# Fitting an antibody Fv to the helical face of a GYD domain protein

This site on a GYD domain-containing protein from a Rhodospirillaceae bacterium poses a mixed chemical problem. Its helices and loops present small side chains and exposed backbone, interspersed with aliphatic groups and charges of both signs. A binder has to cover the nonpolar patches while giving the polar groups partners to replace the water they lose.

Target sequence: MIKMLTLAKYSPEALKGMVDNPMSRSDAVSKVFDGAGVKIHSIDFCMGDWDVVLIAEAETMDQYTAVILTIVSSGAIEDWKTYPLISDKEFTEGMKTANKLATGSAYKKPN

Starting Fv: VH: EVQLVQSGAEVKKPGESLKISCKGSGYTFTDYDVGWVRQMPGKGLEWMGVIVFLFSFTRYSPSFQGQVTISADKSISTAYLQWSSLKASDTAMYYCARLNAAIIDNKAVLSLDVWGKGTTVTVSS VL: QSVLTQPPSASGTPGQRVTISCSGSSSDLFILGIYWYQQLPGTAPKLFIYRNDQRASGVPDRFSGSKSGTSASLAISGLRSEDEADYYCAAVDIRKKRYVFGTGTKVTVL

The predicted pose of the binder on its target:
Amino acid sequence: MIKMLTLAKYSPEALKGMVDNPMSRSDAVSKVFDGAGVKIHSIDFCMGDWDVVLIAEAETMDQYTAVILTIVSSGAIEDWKTYPLISDKEFTEGMKTANKLATGSAYKKPN
Amino acid sequence: EVQLVQSGAEVKKPGESLKISCKGSGYTFTDYDVGWVRQMPGKGLEWMGVIVFLFSFTRYSPSFQGQVTISADKSISTAYLQWSSLKASDTAMYYCARLNAAIIDNKAVLSLDVWGKGTTVTVSS
Amino acid sequence: QSVLTQPPSASGTPGQRVTISCSGSSSDLFILGIYWYQQLPGTAPKLFIYRNDQRASGVPDRFSGSKSGTSASLAISGLRSEDEADYYCAAVDIRKKRYVFGTGTKVTVL
Repeated sequence: MIKMLTLAKYSPEALKGMVDNPMSRSDAVSKVFDGAGVKIHSIDFCMGDWDVVLIAEAETMDQYTAVILTIVSSGAIEDWKTYPLISDKEFTEGMKTANKLATGSAYKKPN
Repeated sequence: EVQLVQSGAEVKKPGESLKISCKGSGYTFTDYDVGWVRQMPGKGLEWMGVIVFLFSFTRYSPSFQGQVTISADKSISTAYLQWSSLKASDTAMYYCARLNAAIIDNKAVLSLDVWGKGTTVTVSS
Repeated sequence: QSVLTQPPSASGTPGQRVTISCSGSSSDLFILGIYWYQQLPGTAPKLFIYRNDQRASGVPDRFSGSKSGTSASLAISGLRSEDEADYYCAAVDIRKKRYVFGTGTKVTVL
């Protein structure tokens, strides 16, 4: 499973549409995510440069990308950024591997 | 079964208003977006815009923004394309099409999978 | 300006292979793949190819699509008289968030 953070900003047209027809936005989009097998951990709305904070996971990056591009291509999203999330455990294992490479015979630091 | 039925041919004069329709049947109408495509006589296909039901908005191609209105009546499964003041240059065939946004083999697919037969609009003085 | 450019015409005799090119003005047009529509004379367009190379239901396997960089192709092998039509490539411009049709190619069977 790959966990991702997506930040999104609604297009002006989508914002107007949502004001004109108010409803739960997580209910509105959950059908798309569930249909694609992407598990939503959280979807929150915020005030600032971004409108939506999504944390979700999927089995493959291709699966997650397809969901995001489907939603973006509707024109509802003006801008977005997606960040793969690395757990503390995964990051720690990466640091242990980097330590082995820095101190092992396979890699020598330049003088 | 799944079809889009468009309203009949229209002959109009410059300056008149017009509203043409596109009725969907055989499927849940609001599960799919409806796009409009213009084809001027002897010319190619031009994307005009789309009504997006999931997010309750319309989006227009720049050359059609402010020139037409796309709308829908969900209670009767019908989308509309409307002019407040027709020009002779609006003479064309107008298609509605269902935009199918699907995920196939982990890829986004955005296809116009069902088309109406078109509505001919003739604007002449 | 988002443009998909096609040759205005292509022709062949029955049984020949005809190839139609589709070149895009930017890579943004290729992110969600290229689609191909057939328009028989006097009729609405019909989806033939989606996502570069996948045939829509009921489309004969003599129709095939491919993509390389910012160029895509539709090939018709074993050309038949019923293939005489206009063919349009299409794509979604992800940045401008709209559908874009190619300039169209008239295929004539000689």

All structures here are computer models, and every effect on binding is estimated from those models rather than measured. H: and L: mark the antibody's heavy and light chains, each numbered sequentially, and residues without a prefix belong to the target.

At the start, CDR-H2 lies against residues including A14, A28 and A76, CDR-H3 follows the helix from D62 to S73, and the light chain meets L69, V72, S73 and G75. Each step modifies the incumbent, meaning the best design so far, and is compared with it.

## Step 1: H:L54W + H:F57M + L:K97Y

These replacements are predicted to impair binding. In the incumbent, H:L54 rests on A28 and makes a backbone hydrogen bond to R25, H:F57 covers E13, A14, G75 and A76, and L:K97 lies against G75. The variant cannot be placed reliably on the target, so its contacts offer no explanation. The starting design stays.

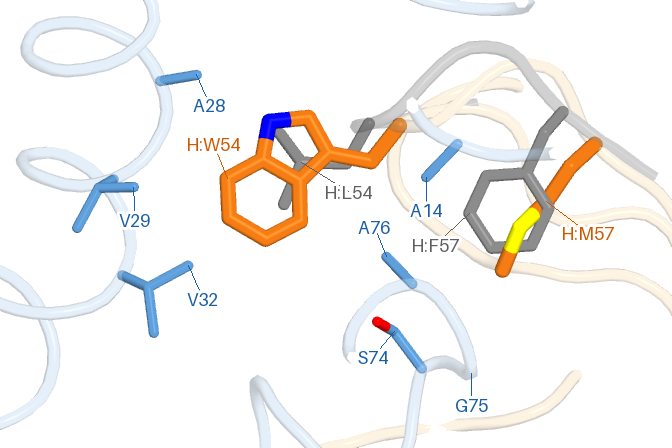
H:F57M and H:L54W near A14, A28, G75 and A76, with old side chains in gray, new ones in orange and target residues in blue. Each close-up shows one of several predicted models, with close polar atoms joined by dashes; some don't hold up in repeat predictions, and the text doesn't count them.

## Step 2: H:D31K

Predicted binding is reduced. H:D31 in CDR-H1 forms a salt bridge with the target's K31, and the replacement puts a positive charge where that lysine had a negative partner. Repulsion is a reasonable inference, although the variant's pose is too uncertain to show it. The aspartate stays.

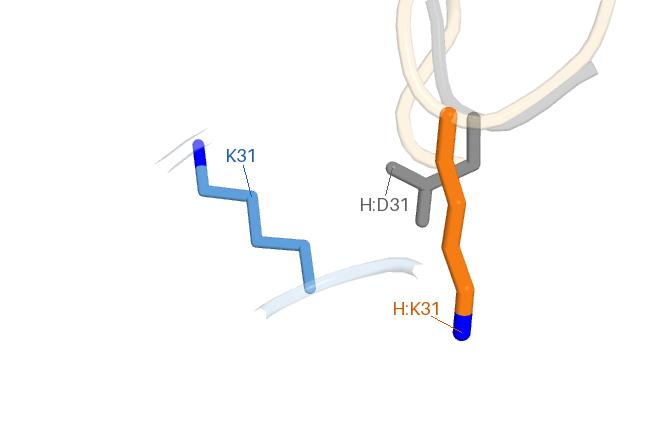
H:D31K beside the target's K31.

## Step 3: H:F57E

This replacement is predicted to impair binding. The phenyl ring of H:F57 spreads across A14, G75 and A76 and reaches E13. A carboxylate would cover that surface poorly and sit near another acid, which may be why no dependable binding geometry emerges. Phenylalanine is retained.

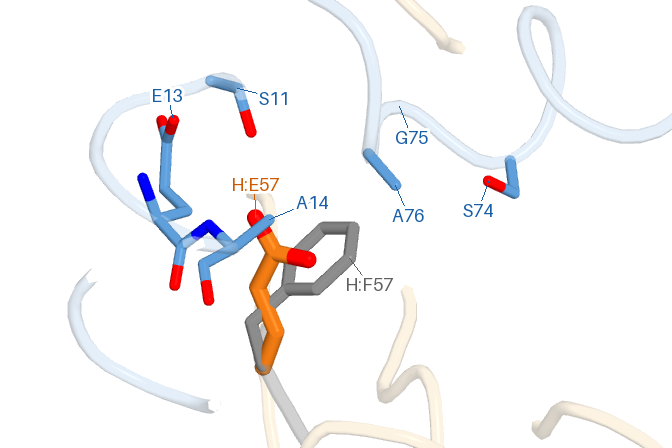
H:F57E, laid onto the earlier design's pose, near E13, A14, G75 and A76.

## Step 4: H:D31W + H:L54W

With both tryptophans, predicted binding is reduced. The pair removes the acid that binds K31 and the leucine that sits on A28, and the new arrangement is uncertain. Losing the salt bridge could be enough, so the effect of H:L54W itself remains unknown. Neither is kept.

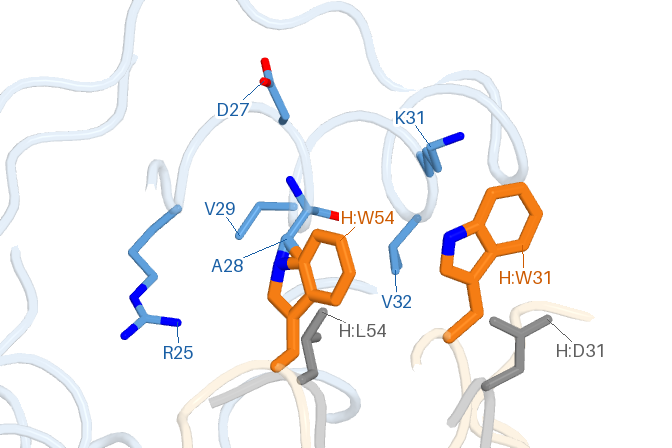
H:L54W and H:D31W near R25, A28 and K31.

## Step 5: H:L110V

Predicted binding is greatly improved. H:L110 in CDR-H3 presses against S73, whereas the shorter valine only grazes it. Less contact does not in itself explain the gain. Perhaps leucine crowds the serine, and trimming it lets the loop settle more comfortably along the helix. This variant becomes the incumbent.

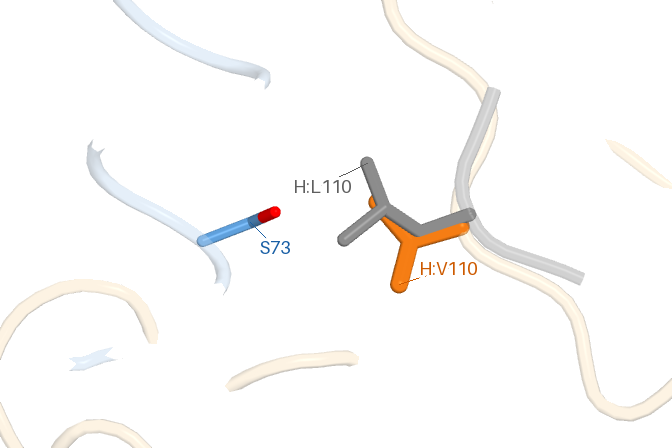
H:L110V next to S73.

## Step 6: H:T58H + H:A108F + L:L32F

The combination is predicted to impair binding severely. H:T58 only brushes E13, while H:A108 and L:L32 both lie against L69. Two phenyl rings converging on that leucine could overfill the space, but the variant has no trustworthy pose to support the idea, and the histidine may contribute too. The incumbent stands.

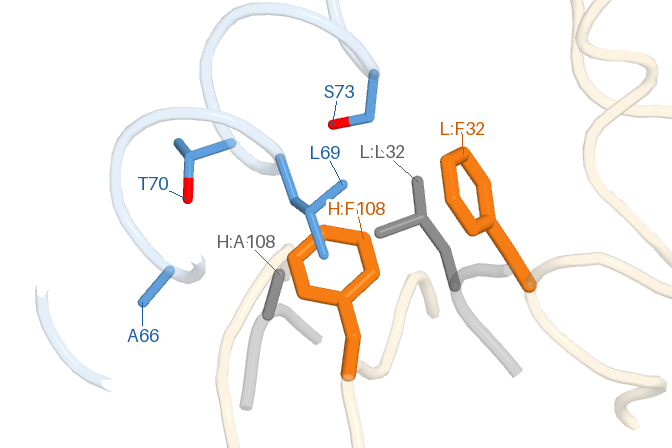
H:A108F and L:L32F around A66, L69, T70 and S73.

## Step 7: H:F55W + L:Q54K

This pair is predicted to improve binding. H:F55 contacts Y10, I71 and A76. Tryptophan keeps Y10 and A76, trades I71 for R25 and V29, and hydrogen bonds to S74. An indole suits such a spot because it combines a broad nonpolar face with an NH donor. The backbone hydrogen bond from H:L54 to R25 is lost along the way.

Position L:54 in CDR-L2 makes no lasting target contact as either residue. Tryptophan is therefore the likelier cause, although it is not tested alone. Both replacements carry forward.

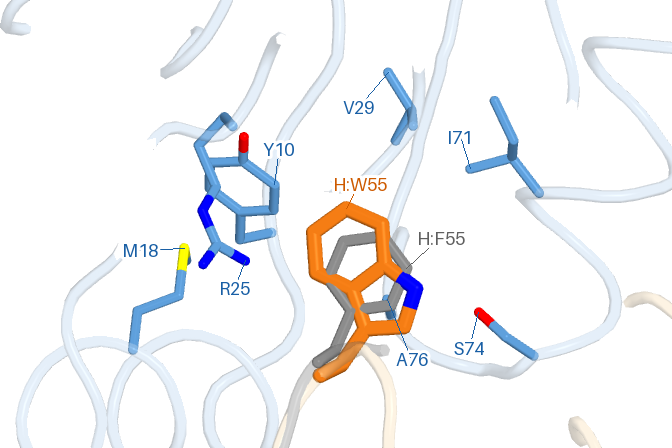
H:F55W among Y10, R25, V29, I71, S74 and A76.

## Step 8: H:F57Y + H:A108S

Predicted binding is sharply reduced. Tyrosine preserves the packing of H:F57 and adds hydrogen bonds to the backbone of S74, G75 and A76. Serine at H:108 exchanges alanine's contact with L69 for a hydrogen bond to T70.

The added bonds do not account for the result. Burying a hydroxyl costs its interactions with water, and these bonds may not repay that cost, but either replacement could be responsible. Both are dropped.

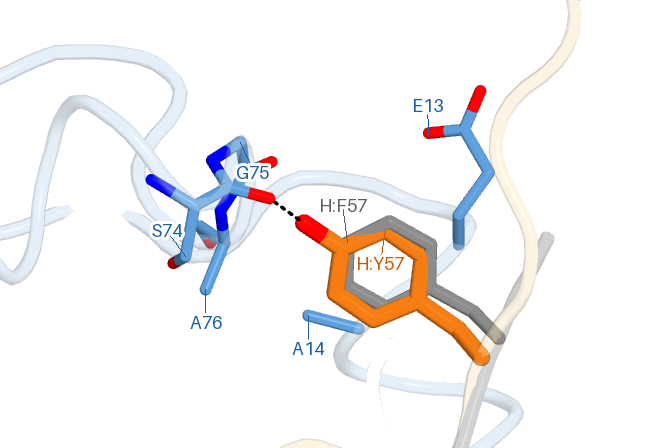
H:F57Y against E13, A14, S74, G75 and A76.

## Step 9: H:D31V + H:S56Y + L:L32N

Here, predicted binding is reduced by a large margin. Valine at H:31 abandons the salt bridge to K31. Tyrosine at H:56 lies on G17, N21 and M23 but lacks the serine's hydrogen bond to N21. Asparagine at L:32 hardly reaches L69 and S73, which the leucine covers. H:W55 does pick up M18, yet the losses of charge pairing, hydrogen bonding and packing plausibly outweigh the new contacts. The incumbent remains.

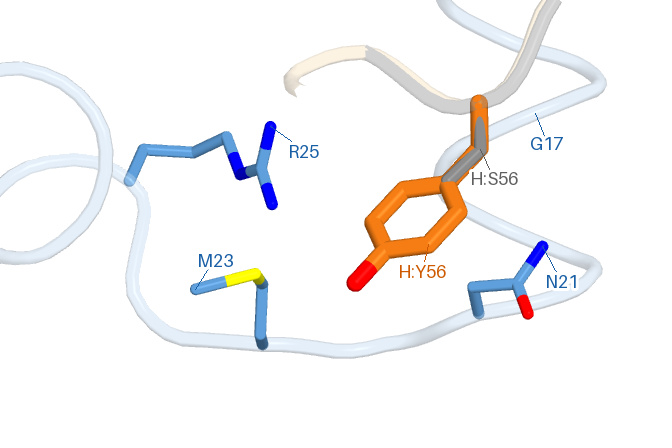
H:S56Y near G17, N21 and M23.

## Step 10: H:L99K + H:A102R + L:I94L

Together, these are predicted to improve binding. H:L99 has no persistent target contact, but lysine there hydrogen bonds to the backbone of S73. Carbonyls at the end of a helix often lack partners, making this a sensible place for a positively charged donor.

In CDR-L3, leucine at L:94 keeps isoleucine's contact with V72 and extends to S73. Arginine at H:102, like alanine, only skims T70. The credit cannot be divided, and all three enter the incumbent.

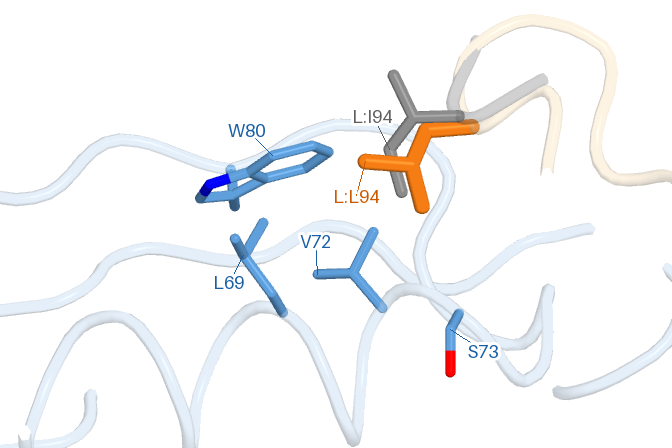
L:I94L beside V72 and S73.

## Step 11: H:A108V + L:I31L + L:L94K

Predicted binding is reduced with this set. Valine at H:108 touches T70 as well as L69, while L:I31L gives up a faint contact with L69. Lysine at L:94 retains V72 but loses S73. A charge next to the nonpolar V72 may be unfavorable, as may extra bulk at H:108. None is adopted.

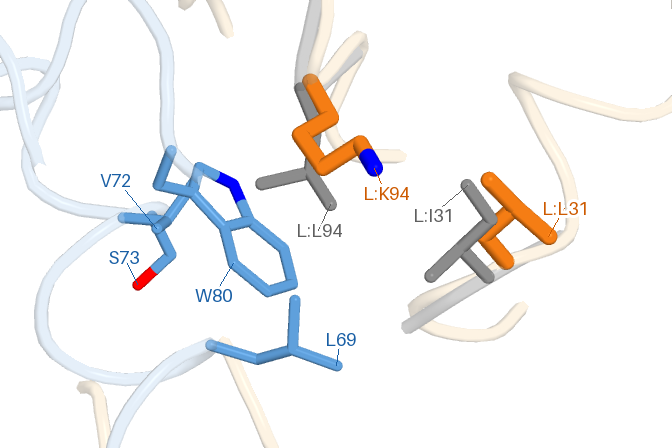
L:L94K and L:I31L near L69, V72 and S73.

## Step 12: H:A108L

On its own, this replacement is predicted to impair binding. Leucine adds T70 to alanine's contact with L69, and H:W55 gains I71, so lost contacts are not the explanation. The loop may simply sit best with a methyl group here. That would fit the earlier variants containing phenylalanine, serine and valine, though each had other changes. Alanine stays.

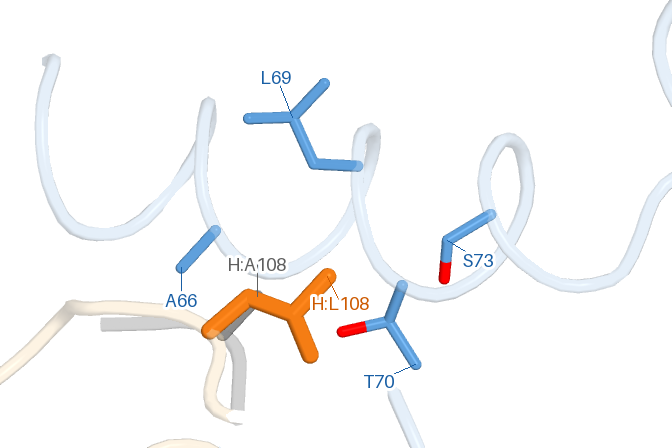
H:A108L facing L69 and T70.

## Step 13: H:K99Q + L:D93K + L:K97L

These changes are predicted to impair binding greatly. Glutamine at H:99 loses the hydrogen bond to the S73 backbone. Leucine at L:97 lies along S73, S74 and G75 but gives up the salt bridge that L:K97 makes with E78 in the incumbent. Position L:93 has no stable target contact before or after.

Although L:R95 gains a hydrogen bond to the E78 backbone, removing both lysine interactions probably costs more. The incumbent is kept.

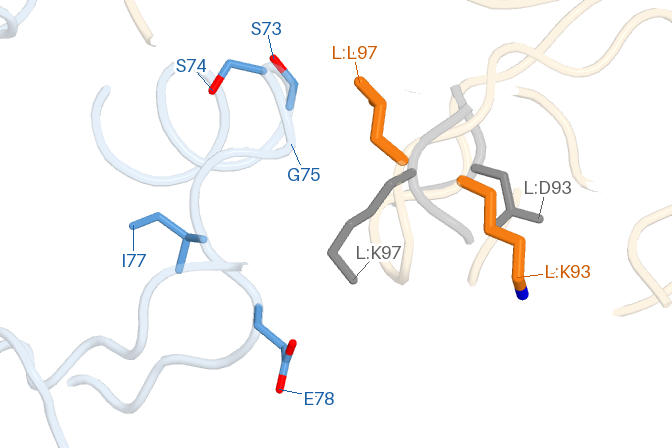
L:K97L and L:D93K near S73, G75 and E78.

## Step 14: H:K99R

Predicted binding is essentially unchanged. Arginine preserves the bond to the S73 backbone and also bonds to its side chain. Meanwhile H:W55 loses its hydrogen bond to S74, and H:N106 loses contact with D62. The gains and losses may cancel, with either basic residue able to serve S73. Lysine remains.

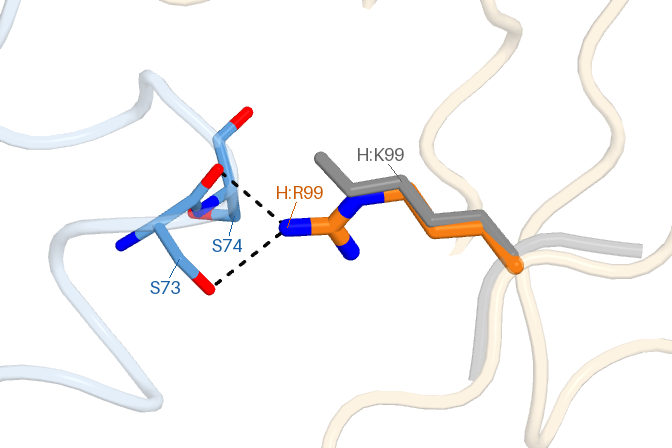
H:K99R beside S73 and S74.

## Step 15: H:N106H

This replacement leaves predicted binding about the same. H:N106 rests on D62 and Q63, while histidine contacts only Q63. The D62 contact therefore seems to matter little. Asparagine is retained.

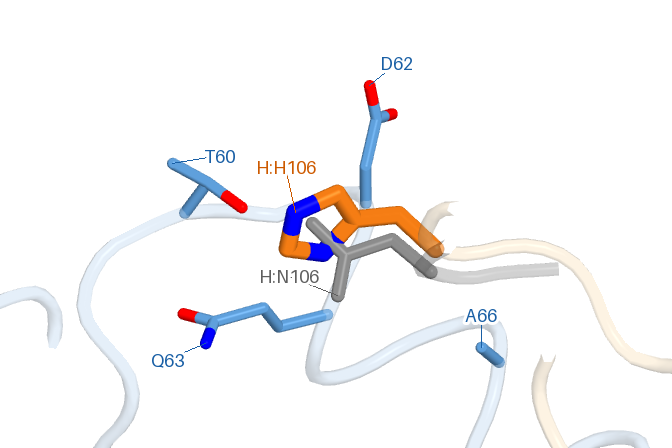
H:N106H near D62 and Q63.

## The resulting design

The best design is the incumbent from step 10, carrying H:F55W + H:L99K + H:A102R + H:L110V + L:Q54K + L:I94L. Its predicted binding is greatly improved over the start, with moderate confidence in the modelled interface.

Final Fv: VH: EVQLVQSGAEVKKPGESLKISCKGSGYTFTDYDVGWVRQMPGKGLEWMGVIVFLWSFTRYSPSFQGQVTISADKSISTAYLQWSSLKASDTAMYYCARKNARIIDNKAVVSLDVWGKGTTVTVSS VL: QSVLTQPPSASGTPGQRVTISCSGSSSDLFILGIYWYQQLPGTAPKLFIYRNDKRASGVPDRFSGSKSGTSASLAISGLRSEDEADYYCAAVDLRKKRYVFGTGTKVTVL

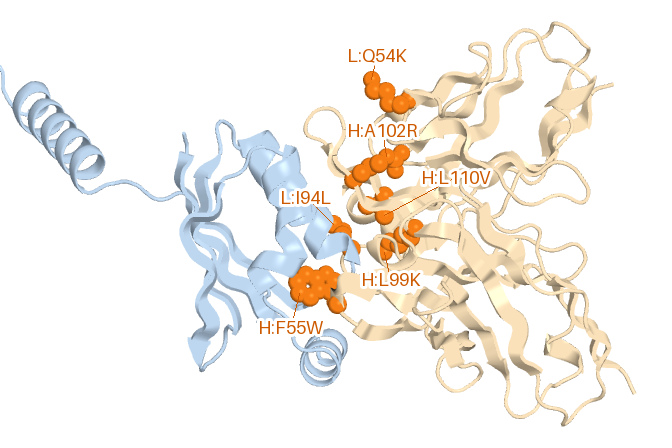
The final complex, with the target in pale blue, the binder in pale orange and side chains that differ from the start as orange spheres.

## What this target wants from a binder

The predictions favor an aromatic CDR-H2, with tryptophan at H:55 against Y10, R25, V29 and A76 and phenylalanine at H:57 over A14, G75 and A76. Along the D62 to S73 helix they favor restraint, with alanine at H:108 and valine at H:110. H:I103 on A66 and V67, L:L32 on L69 and L:L94 on V72 complete the aliphatic packing, though none is tested alone.

The preferred polar partners are an acid at H:31 for K31, lysine or arginine at H:99 for the S73 backbone and, less certainly, lysine at L:97 for E78 and serine at H:56 for N21. H:R59 pairs with E13 but is never varied.

The models argue against a positive charge at H:31, an acid at H:57 and extra bulk at H:108. They also caution against choosing replacements just for added contacts, since several variants gain packing or hydrogen bonds while their predicted binding falls.